Student: The target is a GGDEF domain-containing protein from Coleofasciculus chthonoplastes: MANRRYFDQHLHQEWHHLHIEQSPLSLILCDIDCFQTYNKIYGTAAGDECLQRIADCLRRCVKRTTDVVARYGGEEFAILLPHTNAMGAFQVAEKMREKIKSQGIEFKPPDPFNLPAPVVTVSFGVACLVDPHTDIDTLIMAANQALYLSKQQGRDRVTLSSV

The starting design is a 74-residue minibinder: QSIIEEIMKLSKKDLKKFVKELNKDNEDYPVSVDILLKFFEQFLENQKNSGSSSLSDSYLSSLEQAFQFFKKQQ

Structure prediction before any mutation:
């Protein structure tokens, strides 16, 4: 699994290629729903196993050597899809969400307050950049805003940025 | 929004044709009709939740009717 530094370097390289090739560049950001609660209930060893299973599942959903799946933070992953338009990236994120949920990783706290399901789920934000004059930070901001909306609208959800 | 405008011009059979054309640029990650309709549903939700959509109420009503039509055809 690539780390954040490798991901950021690769993102910059693909953003530069966008100026040359005029092809779309898509970014998917995701976050494990209620992961701090999961660790509190099941312990950090179970949490580490959950992260590994999610990482493996994400990698299986991408096909190309130019696609990058990276651990972006403690419970966050980033996926970079060069030469992929917004609808293609939205489809990939929906496949990832469905596949992770179907893993059936049990998540049954004593008080299931905000869980979308009795299994581990992930929320996703998707953004796509086609205009070479748009700053790379705008792509990252759009994906983050979409991810935030996914969480606000009930988690276990993919949101595509309208920008 | 341009994708939504193209969908509005379609019949049931044309939606599958539209998806096929969309997928010509997306060979590695093809979009299904179900995924397209999910995107359409989210677009409508975002327009309603914003409260200050740039789209007219009559156009939003037309979009909702089109969405329900395509959803029934699944």
């Amino acid at each position: 699994m690539a780390n954040r530094r490798y991901f950021d370097q690769h993102l910059h390289q693909e953003w530069h290629h966008l100026h040359i090739e005029q092809s779309p560049l898509s970014l998917i950001l995701c976050d494990i729903d209620c992961f701090q609660t999961y660790n509190k209930i099941y312990g950090t060893a179970a949490g580490d196993e959950c992260l590994q299973r999610i990482a493996d599942c994400l990698r299986r959903c991408v096909k190309r050597t130019t696609d990058v799946v990276a651990r972006y933070g403690g419970e966050e992953f980033a996926i970079l899809l060069p030469h992929t338009n917004a609808m293609g990236a939205f489809q990939v994120a929906e496949k990832m969400r469905e596949k992770i949920k179907s893993q059936g990783i049990e998540f049954k706290p004593p008080d299931p307050f905000n869980l979308p399901a009795p299994v581990v789920t992930v929320s996703f934000g998707v953004a796509c950049l086609v205009d070479p004059h748009t700053d790379i930070d705008t792509l990252i901001m759009a994906a983050n805003q979409a991810l935030y909306l996914s969480k606000q609208q009930g988690r276990d959800r993919v949101t595509l940025s309208s920008v | 929004q341009s994708i939504i405008e193209e969908i509005m011009k379609l019949s049931k059979k044309d939606l599958k044709k539209f998806v096929k054309e969309l997928n010509k640029d997306n060979e590695d990650y093809p979009v299904s009709v179900d995924i397209l309709l999910k995107f359409f549903e989210q677009f409508l939700e975002n327009q309603k939740n914003s409260g200050s959509s740039s789209l007219s109420d009559s156009y939003l009503s037309s979009l909702e009717q089109a969405f329900q039509f395509f959803k029934k055809q699944q």

Where do they meet?

Tutor: Around the target helix bearing Met87, Phe90, Gln91 and Glu94, the loop containing Lys63 and Arg64, and the strand from Val158 to Leu160. The binder reaches them mainly through its third helix and the preceding loop. All structures and outcomes here are computed, and none is measured.

Student: What does L36P do to the starting design, our parent?

Tutor: It is predicted to impair binding. Both leucine and proline only graze the target's Met87, so the likelier cause is proline distorting the binder's third helix.

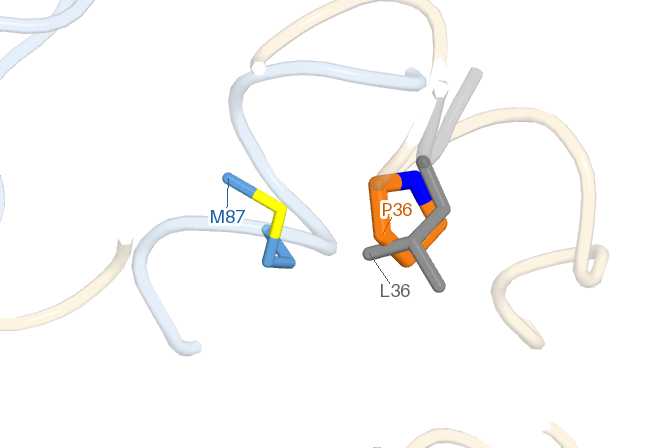
L36P beside Met87, with the old side chain gray, the new one orange and target residues blue. These views use one predicted model apiece and draw its polar contacts as dashes; the description keeps to bonds found in a majority of the models.

Student: What about N26L, in the loop before that helix?

Tutor: This change is predicted to impair binding severely. Asn26 hydrogen-bonds to the target's Asn85, whereas leucine finds no lasting partner. The binder's Glu45 also loses its salt bridge to Arg157. Losing these polar links may account for the drop.

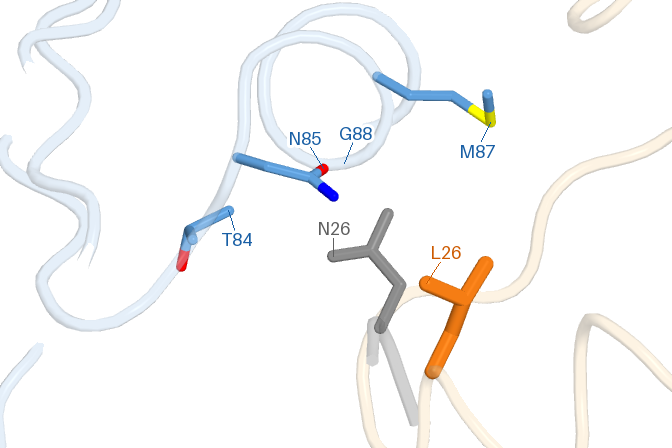
N26L with target residues Thr84, Asn85, Met87 and Gly88.

Student: And Y29E together with E45M?

Tutor: Predicted binding is far weaker, and the mutant cannot be placed reliably. In the parent, Tyr29 lies against the target's Val62, Lys63, Arg64 and Val92, hydrogen-bonding to Asp67 and the Lys63 backbone, while Glu45 pairs with Arg157. Glutamate seems a poor substitute for a ring next to Asp67, but either change could be responsible.

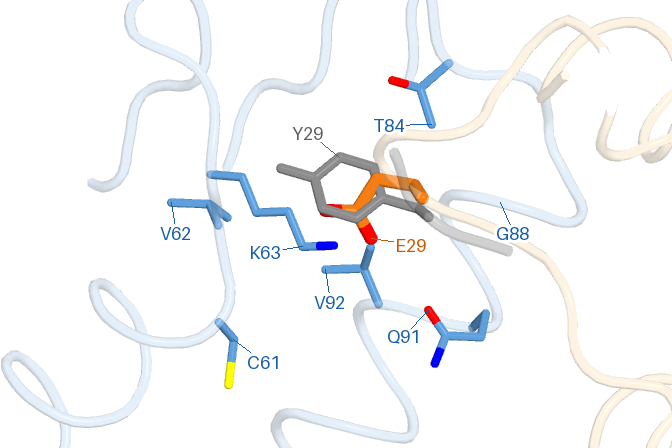
Y29E laid onto the parent's pose, near target residues Val62, Lys63, Gln91 and Val92.

Student: How does F43V, in the third helix, fare?

Tutor: It is predicted to improve binding greatly, and this mutant becomes the parent. Phe43 has no lasting target contact, and valine just brushes the target's Leu160. The binder's Pro30 gains a backbone hydrogen bond to Gln91, Phe39 reaches Ala86 and Gln42 reaches Thr159, while Asn26 releases Asn85. Perhaps the smaller side chain lets the helix settle better, though those same gains appear with N26L, so they cannot be the whole explanation.

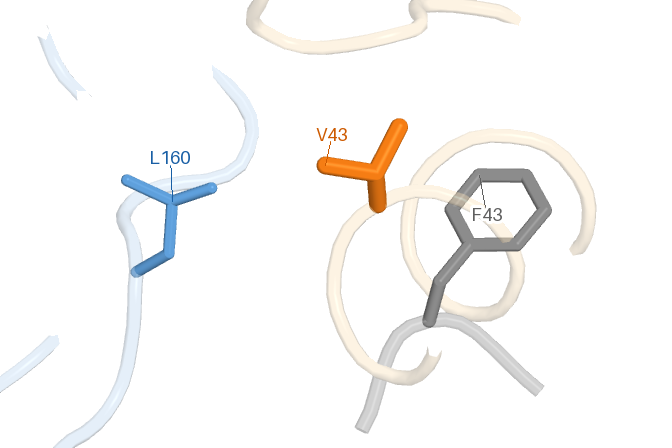
F43V beside the target's Leu160.

Student: What happens with I35V?

Tutor: Predicted binding stays about the same, so the parent keeps isoleucine. Valine is one carbon smaller but still rests against the target's Phe90, Gln91 and Glu94.

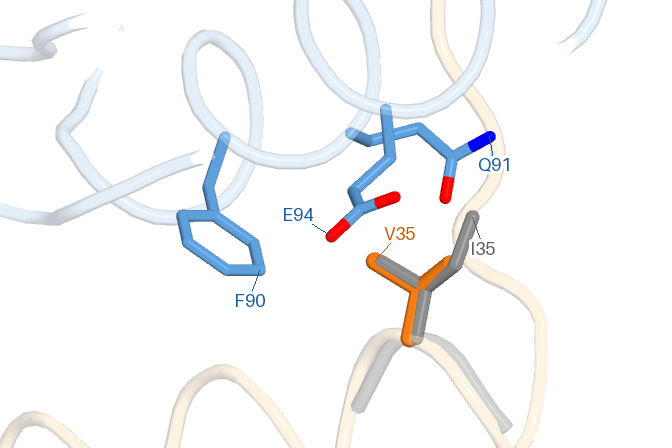
I35V with target residues Phe90, Gln91 and Glu94.

Student: And K38R with S56V?

Tutor: The pair is predicted to impair binding. Arginine, like lysine, touches the target's Phe90 and forms a salt bridge with Glu94, close to the like-charged Arg97. Valine loses serine's faint contact with the target's Val130. These small differences don't explain the result or single out either change.

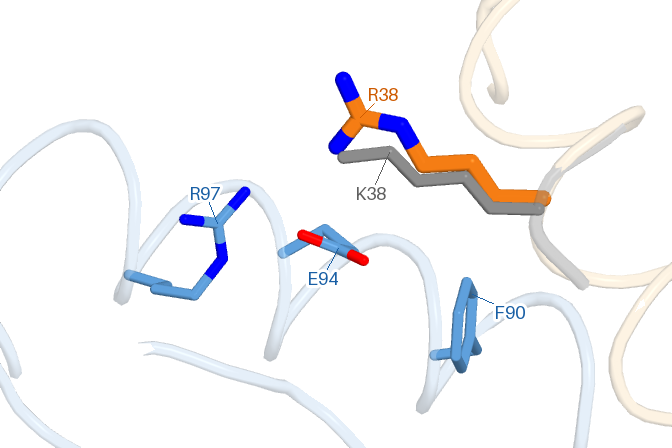
K38R with target residues Phe90, Glu94 and Arg97.

Student: What about S32E with L55S, both in loops?

Tutor: Together they are predicted to improve binding, and both pass into the new parent. Ser32 has no stable contact, but glutamate lies along the target's Lys95, forms a salt bridge with it and makes a backbone hydrogen bond to Gln91. That plausibly outweighs the nearby negative charge of Glu98. Ser55 gives up leucine's light touch on Ala86, which the binder's Tyr59 now meets. The credit belongs to the pair.

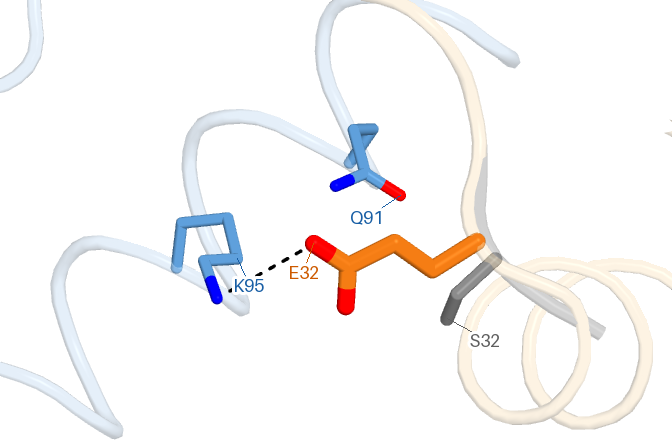
S32E with target residues Gln91 and Lys95.

Student: How does V31I with I35V compare?

Tutor: Binding is predicted to be essentially unchanged, and the parent stays. Ile31 retains the target's Met87 and adds Gln91, while Val35 falls short of Lys95. The binder's Glu32 loses its salt bridge too, which suggests that bridge is not indispensable.

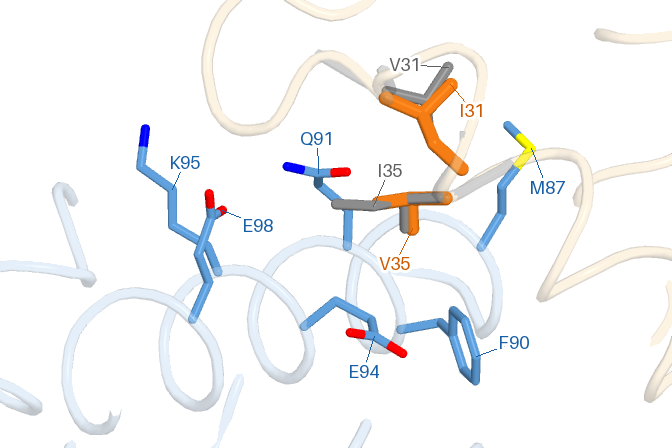
V31I and I35V near target residues Met87, Phe90, Gln91, Glu94 and Lys95.

Student: And I35S with N46F?

Tutor: This mutant is predicted to impair binding. Ser35 hydrogen-bonds to the target's Gln91 but loses Phe90 and Lys95. Asn46 hydrogen-bonds to the target backbone at Leu160 and Ser161, which a phenylalanine side chain cannot do; it merely skims Ser162. Either loss could matter.

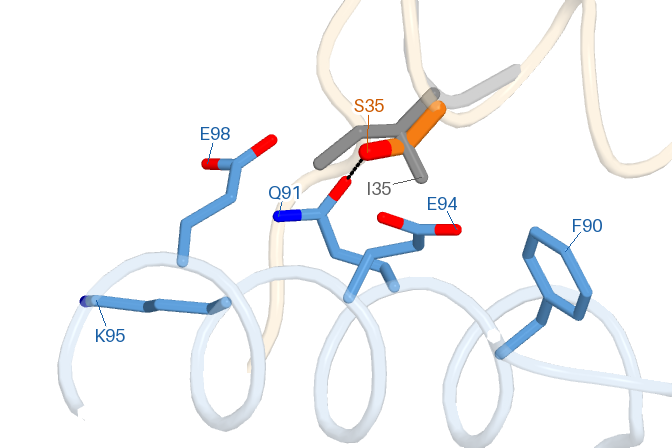
I35S near target residues Phe90, Gln91, Glu94 and Lys95.

Student: What if I35V comes with Q74N?

Tutor: No real shift in binding is predicted, so neither is kept. Val35 again holds the target's Phe90, Gln91 and Glu94 without Lys95. The binder's terminal residue has no regular partner in either form.

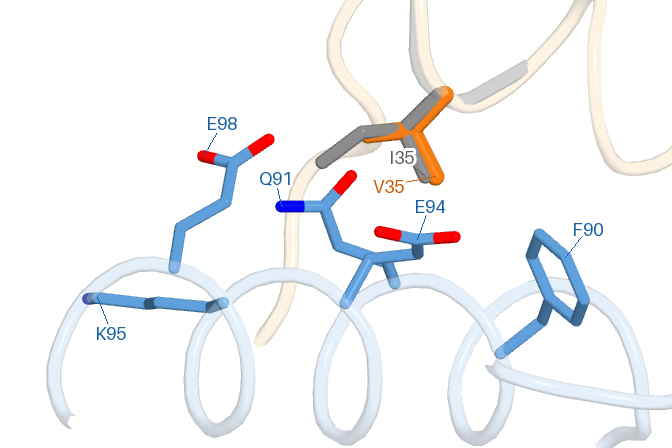
I35V near target residues Phe90, Gln91, Glu94 and Lys95.

Student: What does E32L do?

Tutor: It is predicted to impair binding sharply, leaving no trustworthy pose. Leucine cannot reproduce glutamate's charge pairing with the target's Lys95. Yet earlier parents manage with serine, so a bulky hydrophobic group may itself be unwelcome in this polar spot.

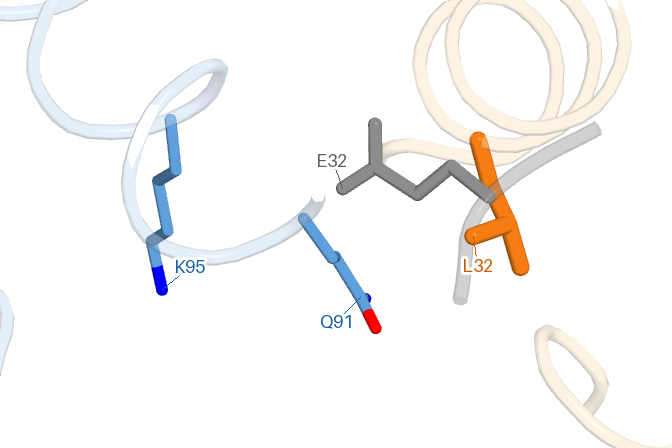
E32L with target residues Gln91 and Lys95.

Student: And L63F, in the fourth helix?

Tutor: Predicted binding weakens. Phenylalanine makes fuller contact with the target's Met87 than leucine does, but the binder's Tyr59 loses its own contact there. The added ring may crowd out a useful neighbor.

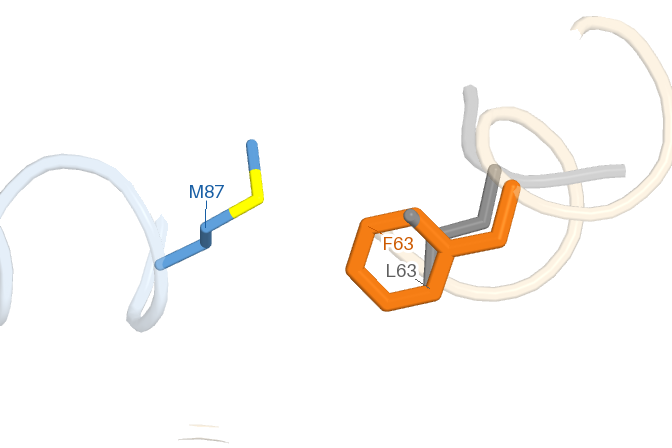
L63F beside the target's Met87.

Student: How about F39M?

Tutor: That is predicted to impair binding. Phe39 spans the target's Ala86, Met87, Phe90 and Leu160; methionine keeps all but Ala86. The binder's Pro30 also loses its hydrogen bond to Gln91. A flexible chain probably fills this hydrophobic patch less well than a broad ring.

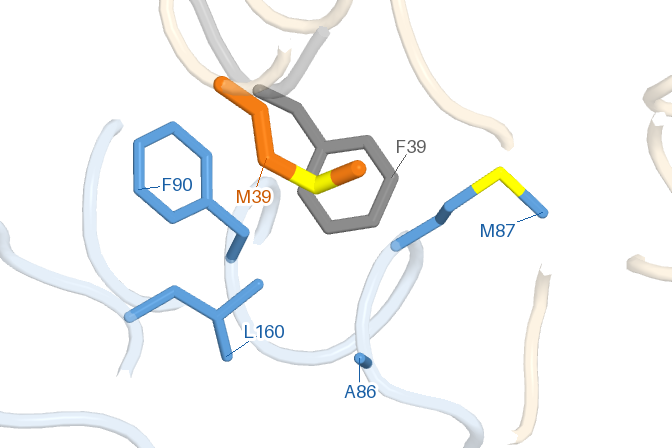
F39M with target residues Ala86, Met87, Phe90 and Leu160.

Student: What comes of G51D?

Tutor: Binding is predicted to hold level, and the parent stands. Neither residue engages the target from this loop position, so the added charge apparently matters little.

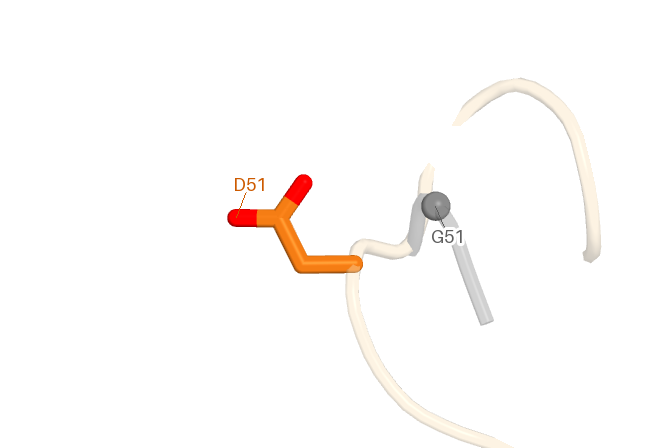
G51D, with no target residue close enough to draw.

Student: And S54P, in the same loop?

Tutor: It makes little difference to predicted binding and isn't retained. Neither serine nor proline has a lasting target contact, and a loop presumably accommodates proline more easily than a helix does.

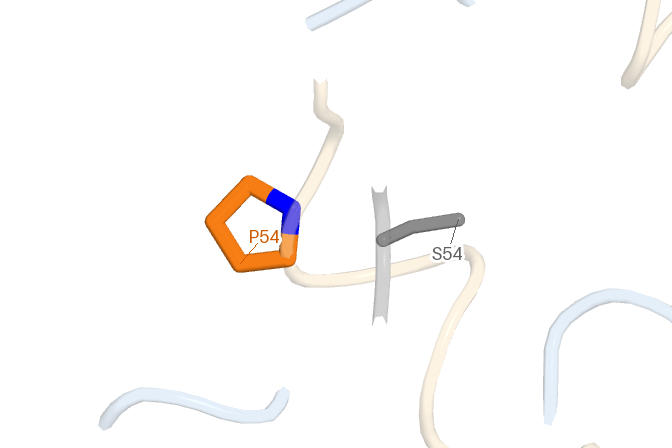
S54P, with the parent laid onto the mutant's pose and no target residue close enough to draw.

Student: What about I35S with Y59H?

Tutor: The combination is predicted to impair binding. Ser35 trades all of isoleucine's packing for a hydrogen bond to the target's Gln91. Tyr59 covers Asn85, Ala86 and Met87, while histidine reaches only Ala86. Both Ser35 mutants fall behind, hinting that this position needs nonpolar bulk, though each carries a second change.

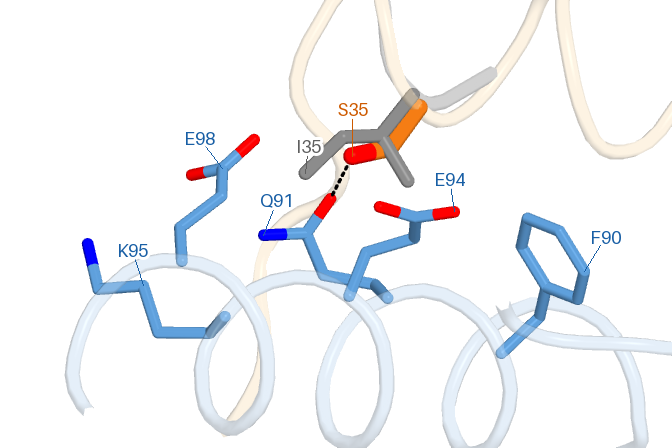
I35S near target residues Phe90, Gln91, Glu94 and Lys95.

Student: How does F40L fare?

Tutor: Predicted binding is much as before, so Phe40 stays. Neither side chain holds on to the target, and the binder's Val31 slips off Met87 without evident cost.

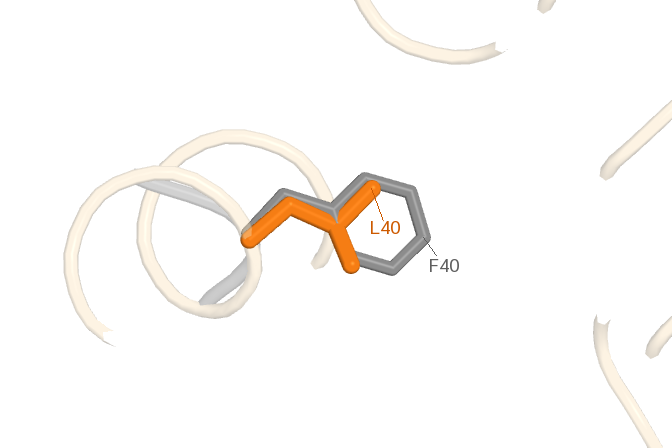
F40L, with no target residue close enough to draw.

Student: And F39T?

Tutor: It is predicted to impair binding heavily. Threonine loses phenylalanine's contacts with the target's Ala86, Met87, Phe90 and Leu160, and only brushes Glu94. The binder shifts, and its Pro30 and Glu32 lose their backbone hydrogen bonds to Gln91. Taken with F39M, this suggests the ring anchors the interface.

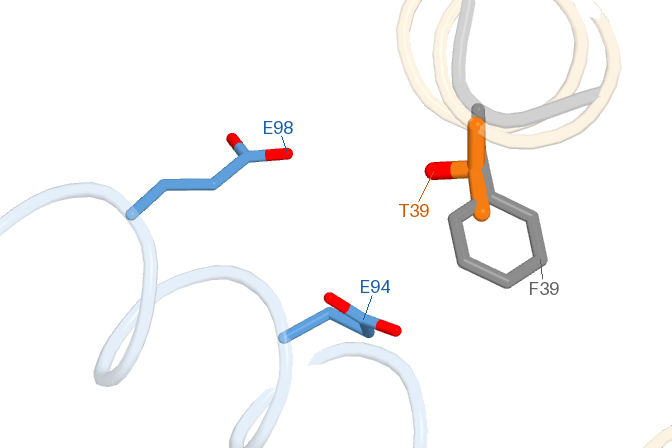
F39T near target residues Glu94 and Glu98, with the parent laid onto the mutant's pose.

Student: What does N26L do in the present parent?

Tutor: Predicted binding hardly moves, and the change isn't kept. Here Asn26 already lacks its bond to the target's Asn85, and leucine just grazes Met87. With no hydrogen bond to lose, the same change seems to cost far less than in the starting design.

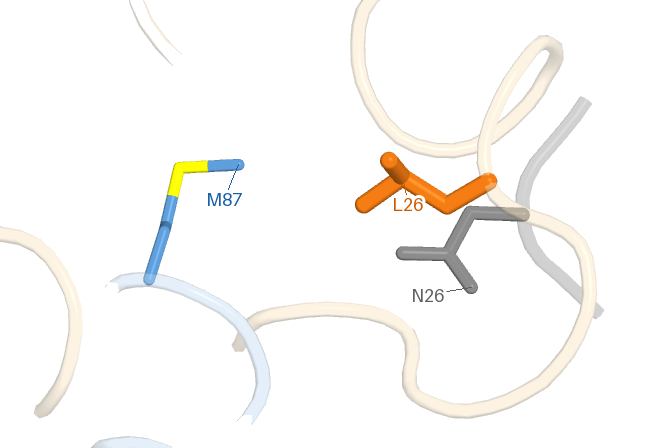
N26L beside the target's Met87.

Student: Which design comes out best overall?

Tutor: The one carrying S32E, F43V and L55S. It has a confidently modelled interface and is predicted to bind far better than the starting design: QSIIEEIMKLSKKDLKKFVKELNKDNEDYPVEVDILLKFFEQVLENQKNSGSSSSSDSYLSSLEQAFQFFKKQQ

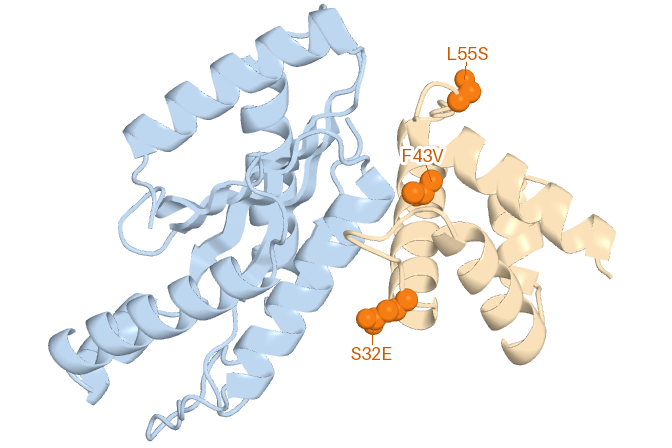
The final complex, with the target pale blue, the binder pale orange and side chains that differ from the start as orange spheres.

Student: So what does this target want from a binder?

Tutor: The predictions favor an aromatic ring at binder position 39, against the target's Ala86, Met87, Phe90 and Leu160. Around it they favor isoleucine or valine at 35, valine over phenylalanine at 43, and glutamate at 32 facing Lys95, a gain seen only alongside Ser55.

The modelled interface also rests on the binder's Asp28 and Tyr29 at the Lys63 loop, Gln42 and Asn46 hydrogen-bonding to the target backbone around Leu160, and Tyr59 beside Met87, although none of these is changed on its own.

The predictions disfavor proline at 36, leucine at 32, extra bulk at 63, methionine or especially threonine at 39, and probably serine at 35. Asn26 appears worth preserving wherever it bonds to the target's Asn85, while positions 40, 51, 54 and 74 tolerate the changes tried.